# Side-chain swaps in a minibinder against a COG4315 family predicted lipoprotein

The surface this binder covers is built mostly from loops, where aromatic rings lie among asparagines and positively charged side chains, with a few helical residues alongside. It belongs to a COG4315 family predicted lipoprotein from Cytophagales, and the sequence shown may be a single domain of that protein.

Target: MGKTLYGFKNDKFNKNNYTNQNAAHDAVWPIYETDQIVVPSTLDKNNFGSITLFGKKQLTYKGWPLYYFDQDGNTRGANKGISFPRAGVWPVVNKDIAAAPQ

Starting minibinder, 92 residues: SMAEAKKMLRLKIIDFLVELKHAESEEDLAETVRDFIEILKRYIARGVGEEKLRKIIKFLRENGGTMSRRELVRRLRRKLVREGLISASEAQ

The two are predicted to dock like this:
């Protein structure tokens, strides 16, 4: 069990609407950066993609840009982001999540 | 602790600003504004920033249903910085 991955409810299919290059802002929900070689083993490997933003490559799952939540730290299974700022804003990404809207 | 509560409020305000910026409909905007007000009220009840947060709530109640999303975000961001609830760099 690795670190919990989240999507942002206002993101779109392969579009990050959160990250803006302000360091303090971006640090709250850091992107999952990847070179596409290593992907989360708990998700369906056929559903990954990636997007490029600000010179970095962010992994996506079913079109959801993937994030960590800073306050989970490195604690396996921590999911503090499900209630921050309130329920429904940052859903956990699991294998069966519906695809991000276009 | 009071320090932890203030930090959490600051981080939630930042996220609410992004939600407002990307609200897809008038209904989404109104719902987000209502939820933000309720969160601010909970912090007031905890003794966090009552005077400042009441000013933000008043602004949201007076303007949240009549102002365009872009204008609401612009004015709210400015007011939050003025009250010291977020920094100018965080208000981007």
């Amino acid at each position: 069990m690795g670190k919990t991955l989240y999507g942002f409810k206002n993101d779109k299919f392969n579009k990050n609407n959160y990250t803006n290059q302000n360091a303090a802002h971006d640090a709250v929900w850091p992107i999952y950066e990847t070179d596409q070689i290593v992907v989360p083993s708990t998700l369906d490997k056929n559903n990954f993609g990636s997007i490029t933003l600000f010179g970095k490559k962010q992994l996506t799952y079913k079109g959801w840009p993937l994030y960590y939540f800073d306050q989970d730290g490195n604690t396996r299974g921590a999911n503090k982001g499900i209630s921050f700022p309130r329920a429904g804003v940052w859903p956990v990404v699991n294998k069966d999540i519906a695809a991000a809207p276009q | 602790s009071m320090a932890e509560a203030k930090k959490m409020l600051r981080l939630k305000i930042i996220d609410f600003l992004v939600e407002l910026k990307h609200a897809e409909s008038e209904e989404d905007l109104a719902e987000t504004v209502r939820d933000f007000i309720e969160i601010l009220k909970r912090y007031i009840a905890r003794g966090v920033g009552e005077e400042k947060l009441r000013k933000i709530i008043k602004f949201l109640r007076e303007n949240g249903g009549t102002m365009s999303r872009r204008e609401l975000v612009r004015r709210l961001r400015r007011k939050l910085v003025r009250e010291g609830l977020i920094s100018a760099s965080e208000a981007q």

All structures and binding changes here come from computer modelling of the interface, and none is measured. The starting binder meets the target mainly through its first helix. Each design makes a swap in the current lead, meaning the best binder up to that point, and is compared with it.

## 1. K12F

Variant K12F is predicted to be affinity-lowering. Lys12, on the binder's first helix, lies against target Phe84 and Pro85, and phenylalanine touches the same residues, so the contacts do not explain the loss. One possibility is that a flexible lysine chain settles against these rings more easily than a rigid aromatic group. The starting binder remains the current lead.

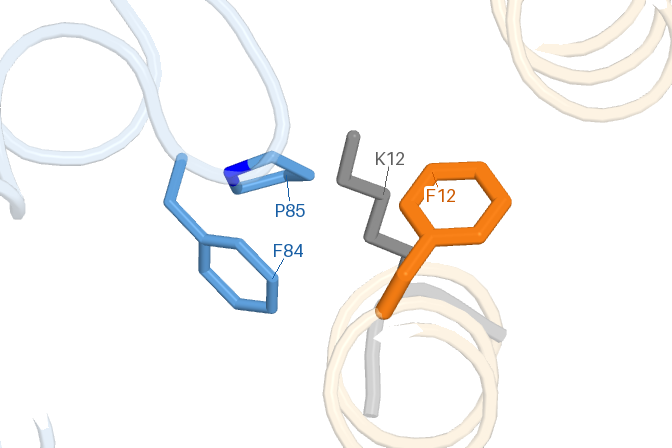
K12F beside target Phe84 and Pro85, with the old side chain in gray, the new one in orange and the target's residues in blue. In every panel, a dashed line is a polar contact in that particular model; the text counts only contacts that most of the models share.

## 2. Q92H

The Q92H variant keeps about the same modelled affinity. Gln92, the binder's last residue, sits in a loop and only grazes target Asn20, while histidine makes no lasting contact. So marginal a touch probably contributes little, and the swap is not carried forward.

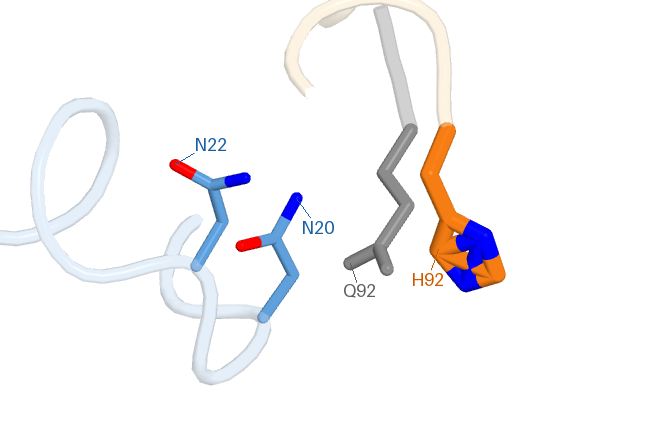
The Q92H swap with target Asn20 and Asn22.

## 3. E19R

When E19R is introduced, the complex is predicted to be far weaker. Glu19, on the binder's first helix, forms salt bridges with target Lys9 and Arg86 and rests against Lys9 and Val89. With arginine, the model finds no reliable placement for the binder. The likely cause is the loss of an acid between positively charged partners, with the reversed charge adding repulsion. Glu19 stays.

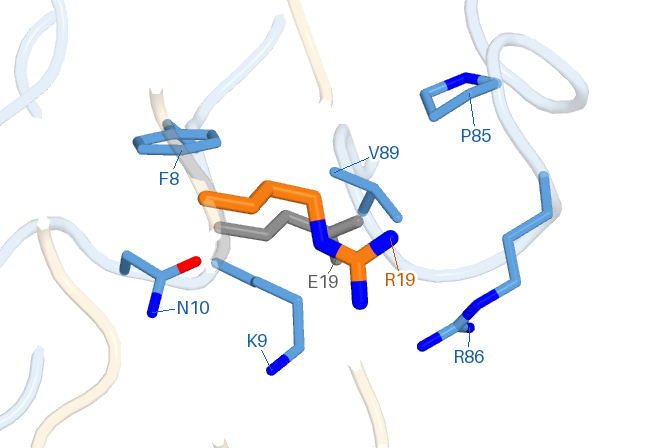
E19R among target Phe8, Lys9, Asn10, Pro85, Arg86 and Val89.

## 4. V18L

The V18L variant shows much poorer predicted binding. Binder Val18, also on the first helix, nestles against the rings of target Phe8 and Tyr18. The leucine version has no dependable bound structure, so its contacts cannot be read. Both side chains are hydrophobic, which suggests a problem of shape: leucine reaches farther and may crowd a space that valine fills. The current lead keeps valine.

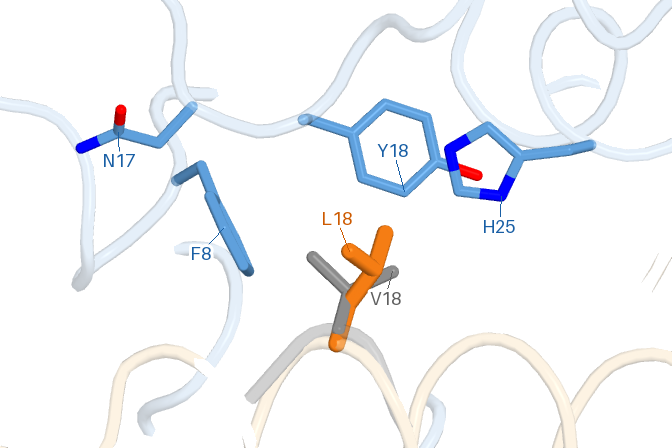
V18L with target Phe8, Asn17, Tyr18 and His25.

## 5. S89A

S89A has essentially no computed effect on binding to the target. Ser89, in the binder's terminal loop, hydrogen-bonds to target Asn22 through its backbone, and alanine does the same. A main-chain bond needs no serine hydroxyl, which probably explains the tolerance. The swap is not retained.

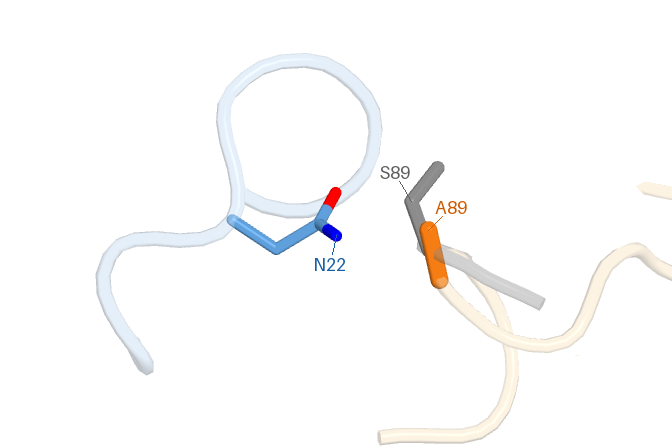
The S89A swap next to target Asn22.

## 6. E19F

Variant E19F is predicted to lower affinity sharply. Phenylalanine cannot supply the salt bridges that binder Glu19 makes with target Lys9 and Arg86, and the binder's position becomes uncertain. Since a neutral ring fares badly here just as arginine does, repulsion alone cannot account for both results. The negative charge itself appears to matter, and Glu19 is kept.

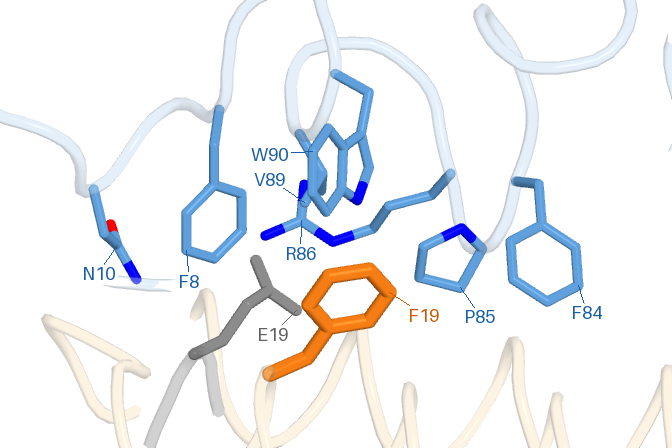
E19F with target Phe8, Asn10, Phe84, Pro85, Arg86, Val89 and Trp90.

## 7. M8Q

The M8Q variant gains predicted affinity. Met8, early in the binder's first helix, leans on target Gln71 and Phe84. Glutamine gives up that packing and forms a hydrogen bond with Gln71. It is similar in length to methionine but ends in an amide, and pairing with the target's amide seems to be worth more than the nonpolar contact it replaces. This design becomes the current lead.

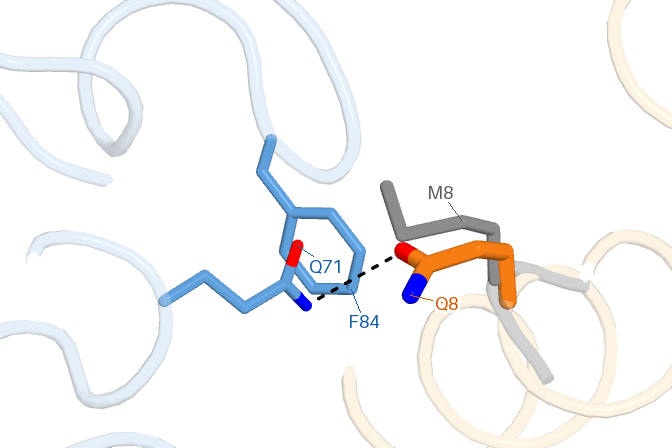
M8Q beside target Gln71 and Phe84.

## 8. H22L

With H22L introduced, the modelled complex is tighter. His22, at the far end of the binder's first helix, touches target Asn10 and Asn17 and hydrogen-bonds to the Asn17 backbone. Leucine loses that bond, stays against both asparagines and also reaches target Phe8. Hydrophobic contact with the ring plausibly outweighs the lost bond. The current lead now carries M8Q/H22L.

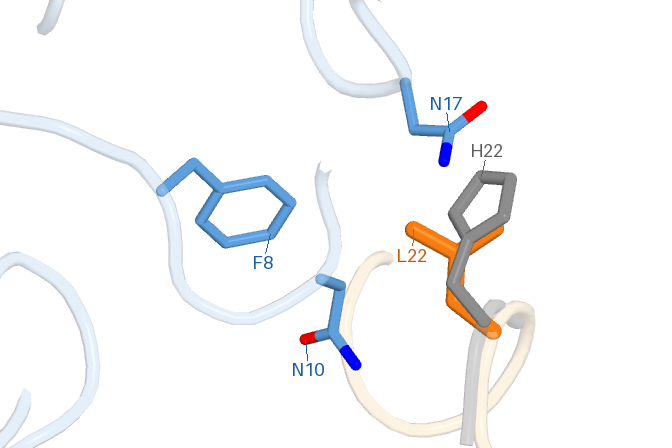
H22L with target Phe8, Asn10 and Asn17.

## 9. E90D

The E90D variant shows roughly unchanged binding in the prediction. Position 90 lies in the binder's terminal loop, and neither glutamate nor aspartate engages the target consistently. Shortening the side chain while keeping its charge gives the interface little to respond to, and the current lead stands.

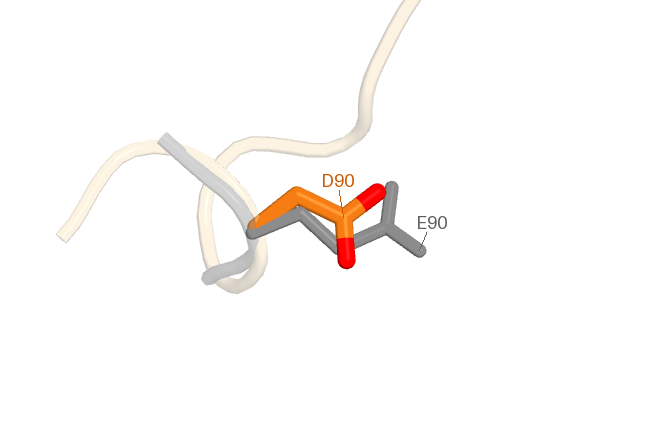
The E90D swap, with no target residue near enough to be drawn.

## 10. I39P

I39P is computed to be strongly unfavorable for binding. Binder Ile39 only brushes target Pro85, yet with proline no trustworthy complex emerges. So light a contact hardly explains the drop. The residue sits within the second helix, where proline removes a backbone hydrogen-bond donor and tends to cause a kink, so damage to the binder's own fold is the likelier reason. Ile39 stays.

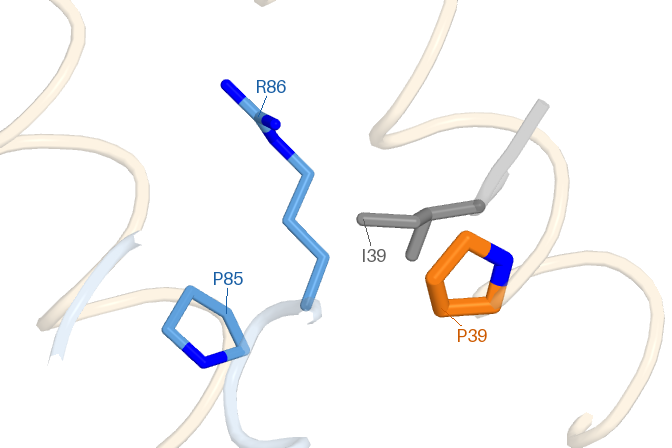
I39P near target Pro85 and Arg86.

## 11. D35E

Variant D35E is predicted to be strongly affinity-lowering. Asp35, on the binder's second helix, lies against target Arg86 and forms a salt bridge with it. Glutamate has the same charge, but the model can no longer place the binder with confidence. Its extra methylene may carry the carboxylate past the position that suits Arg86, implying that reach matters as well as charge. The swap is dropped.

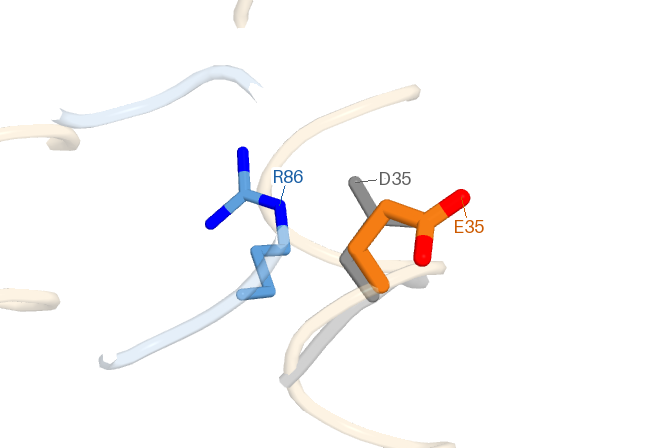
D35E next to target Arg86.

## 12. L11M

The L11M variant loses a great deal of modelled affinity. In the current lead, Leu11 on the binder's first helix sits against target Phe84. Methionine keeps that contact and adds target Val28, so the contacts alone do not account for the result. Leucine's compact, branched shape may fit Phe84 better than a longer, more flexible chain. Leu11 is retained.

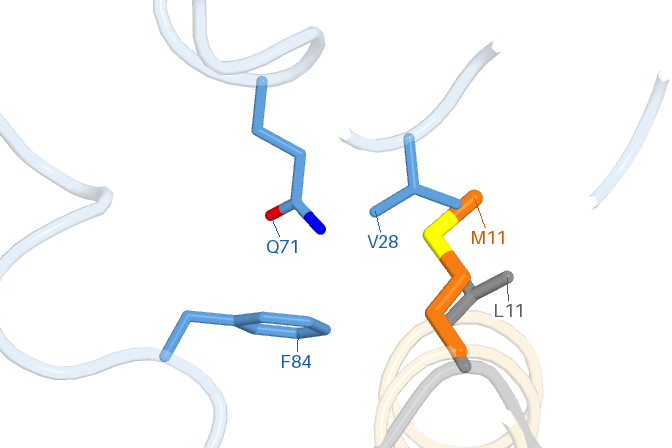
L11M with target Val28, Gln71 and Phe84.

## 13. D15H

When D15H is introduced, the predicted complex is tighter. Asp15, midway along the binder's first helix, hydrogen-bonds to target Tyr18, Trp29 and Trp90 and touches Pro85. Histidine keeps only the Trp90 hydrogen bond, but its ring fits against Phe8, Pro85 and Trp90. Elsewhere, binder Val18 loses contact with target Tyr18, and binder Glu19 loses its packing against target Lys9 and Val89 while keeping its salt bridges.

The gain despite these losses suggests that this aromatic pocket prefers a ring that can both pack and hydrogen-bond to a small, charged group that is costly to bury. The current lead becomes M8Q/D15H/H22L.

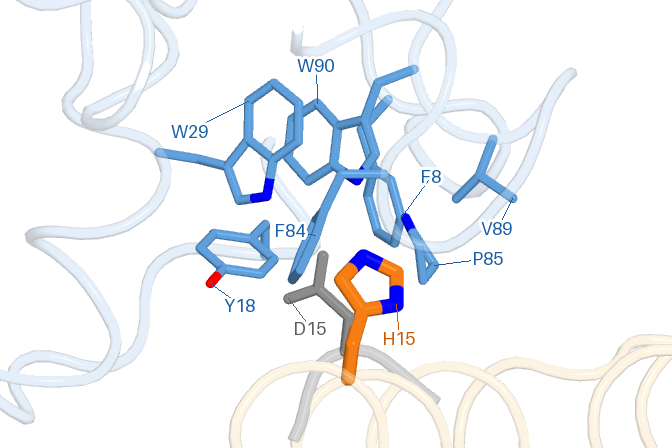
D15H among target Phe8, Tyr18, Trp29, Phe84, Pro85, Val89 and Trp90.

## 14. L11W

The L11W variant shows poorer computed binding. Binder Leu11 rests on target Phe84, whereas tryptophan leaves that ring and lies against Ala24, His25 and Val28. The new contacts evidently do not compensate. Methionine keeps Phe84 and fares worse still, so the reading that fits both swaps is a preference for leucine's particular size and shape. The current lead is unchanged.

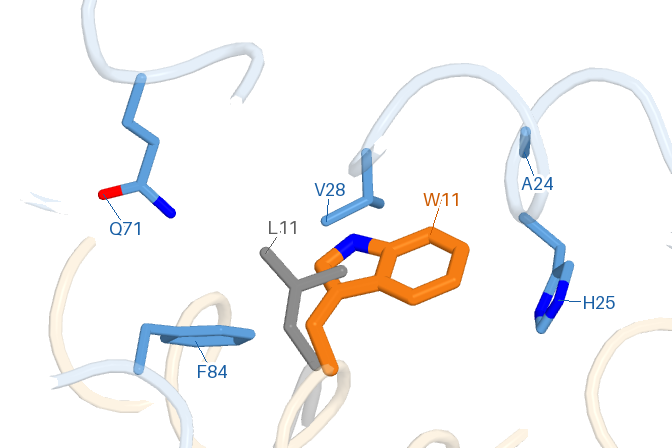
L11W with target Ala24, His25, Val28, Gln71 and Phe84.

## 15. E26P

E26P has little or no predicted effect on binding. Neither Glu26 nor its replacement holds any contact with the target. The position is at the start of the binder's second helix, where proline is usually accommodated because a helix's first turn does not need its backbone hydrogen-bond donor. That may explain the contrast with I39P. The swap is not adopted.

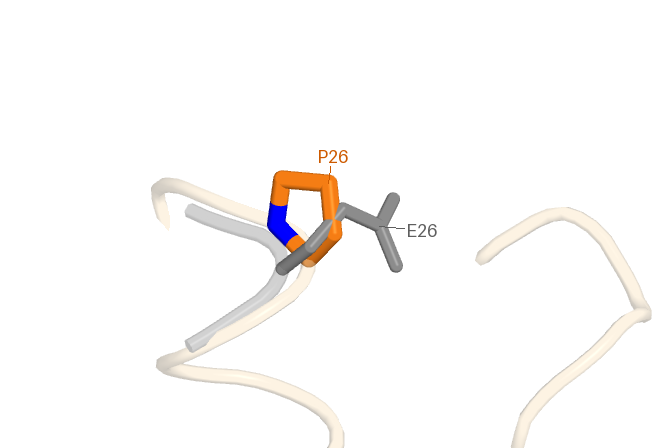
The E26P swap, which has no target residue close enough to show.

## 16. L22I

Variant L22I is predicted to reduce affinity greatly. Binder Leu22 touches target Phe8, Asn10 and Asn17, and isoleucine keeps Phe8 and Asn10 but loses Asn17. Other contacts shift too: binder Ile14 and Val18 pick up target His25, the binder's Ser89 backbone bonds to target Asn22, and binder Ile39 loses a contact it has with target Arg86 in the current lead.

Isoleucine branches closer to the backbone than leucine or histidine, both of which reach Asn17, and this may nudge the binder into a less suitable position. Hydrophobicity alone appears insufficient, and Leu22 stays.

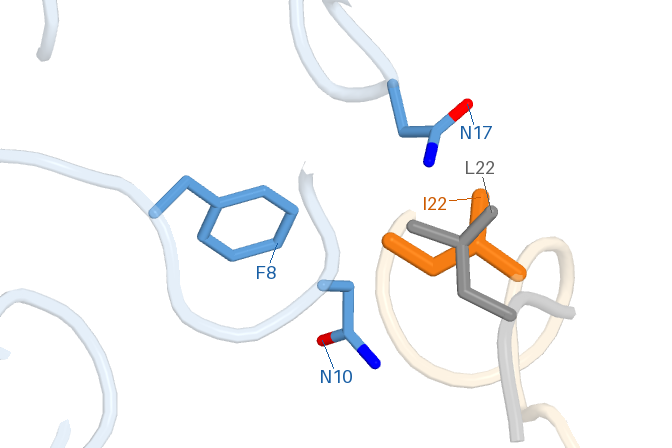
L22I beside target Phe8, Asn10 and Asn17.

## 17. L9A

The L9A variant is expected to keep about the same affinity. Although position 9 is on the binder's first helix, neither leucine nor alanine makes a persistent contact with the target. Alanine suits helices well, so trimming the side chain probably leaves the binding face intact. The swap is not carried forward.

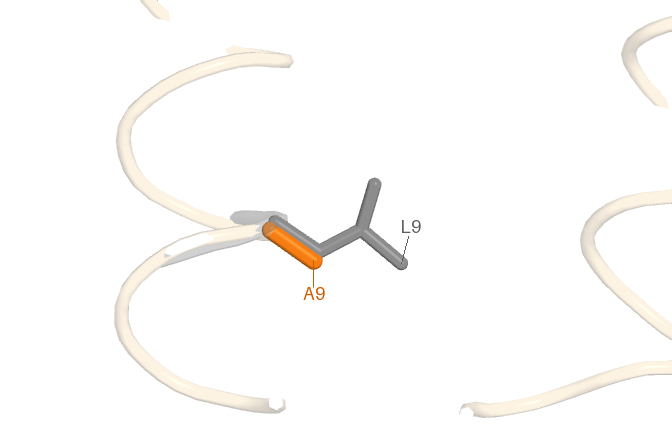
The L9A swap, with no target residue within drawing range.

## The final design and what the target favors

The best design overall is M8Q/D15H/H22L. Its predicted binding is far better than that of the starting binder, and its interface is modelled with confidence.

Final sequence: SMAEAKKQLRLKIIHFLVELKLAESEEDLAETVRDFIEILKRYIARGVGEEKLRKIIKFLRENGGTMSRRELVRRLRRKLVREGLISASEAQ

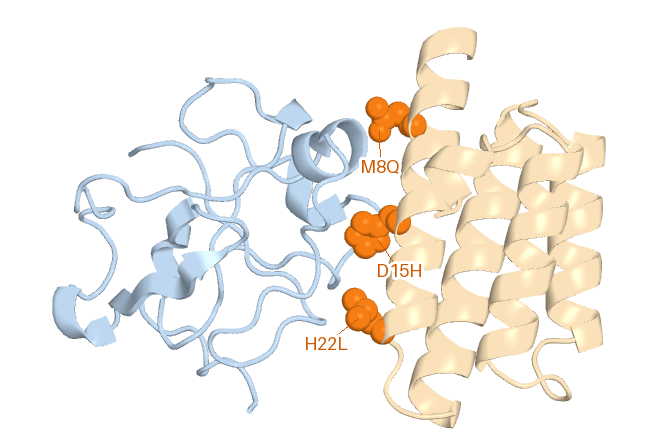
The whole final complex, with the target in pale blue, the binder in pale orange and the side chains that differ from the start as orange spheres.

The predictions favor a first helix whose side chains closely match the shape of the target's aromatic loops. Around target Phe8, that means binder histidine at 15, which also packs against Pro85 and hydrogen-bonds to Trp90, a small valine at 18, and a leucine at 22 that also reaches Asn10 and Asn17. Against target Phe84, they favor binder Leu11 and Lys12, with a glutamine at 8 to bond to nearby target Gln71.

The target's positive charges call for acids: binder Glu19 for target Lys9 and Arg86, and the shorter Asp35 for Arg86, which binder Ile39 also touches. Binder Glu24 pairs with target Lys12, though no swap tests its importance.

The changes to avoid, by these predictions, are removing the acid at binder position 19, using larger side chains at 11 or 18, placing phenylalanine at 12 and putting proline inside the second helix. Even conservative swaps such as D35E and L22I carry a large modelled cost. Binder positions 9, 26, 89, 90 and 92 tolerate the swaps tried but offer no clear predicted gain.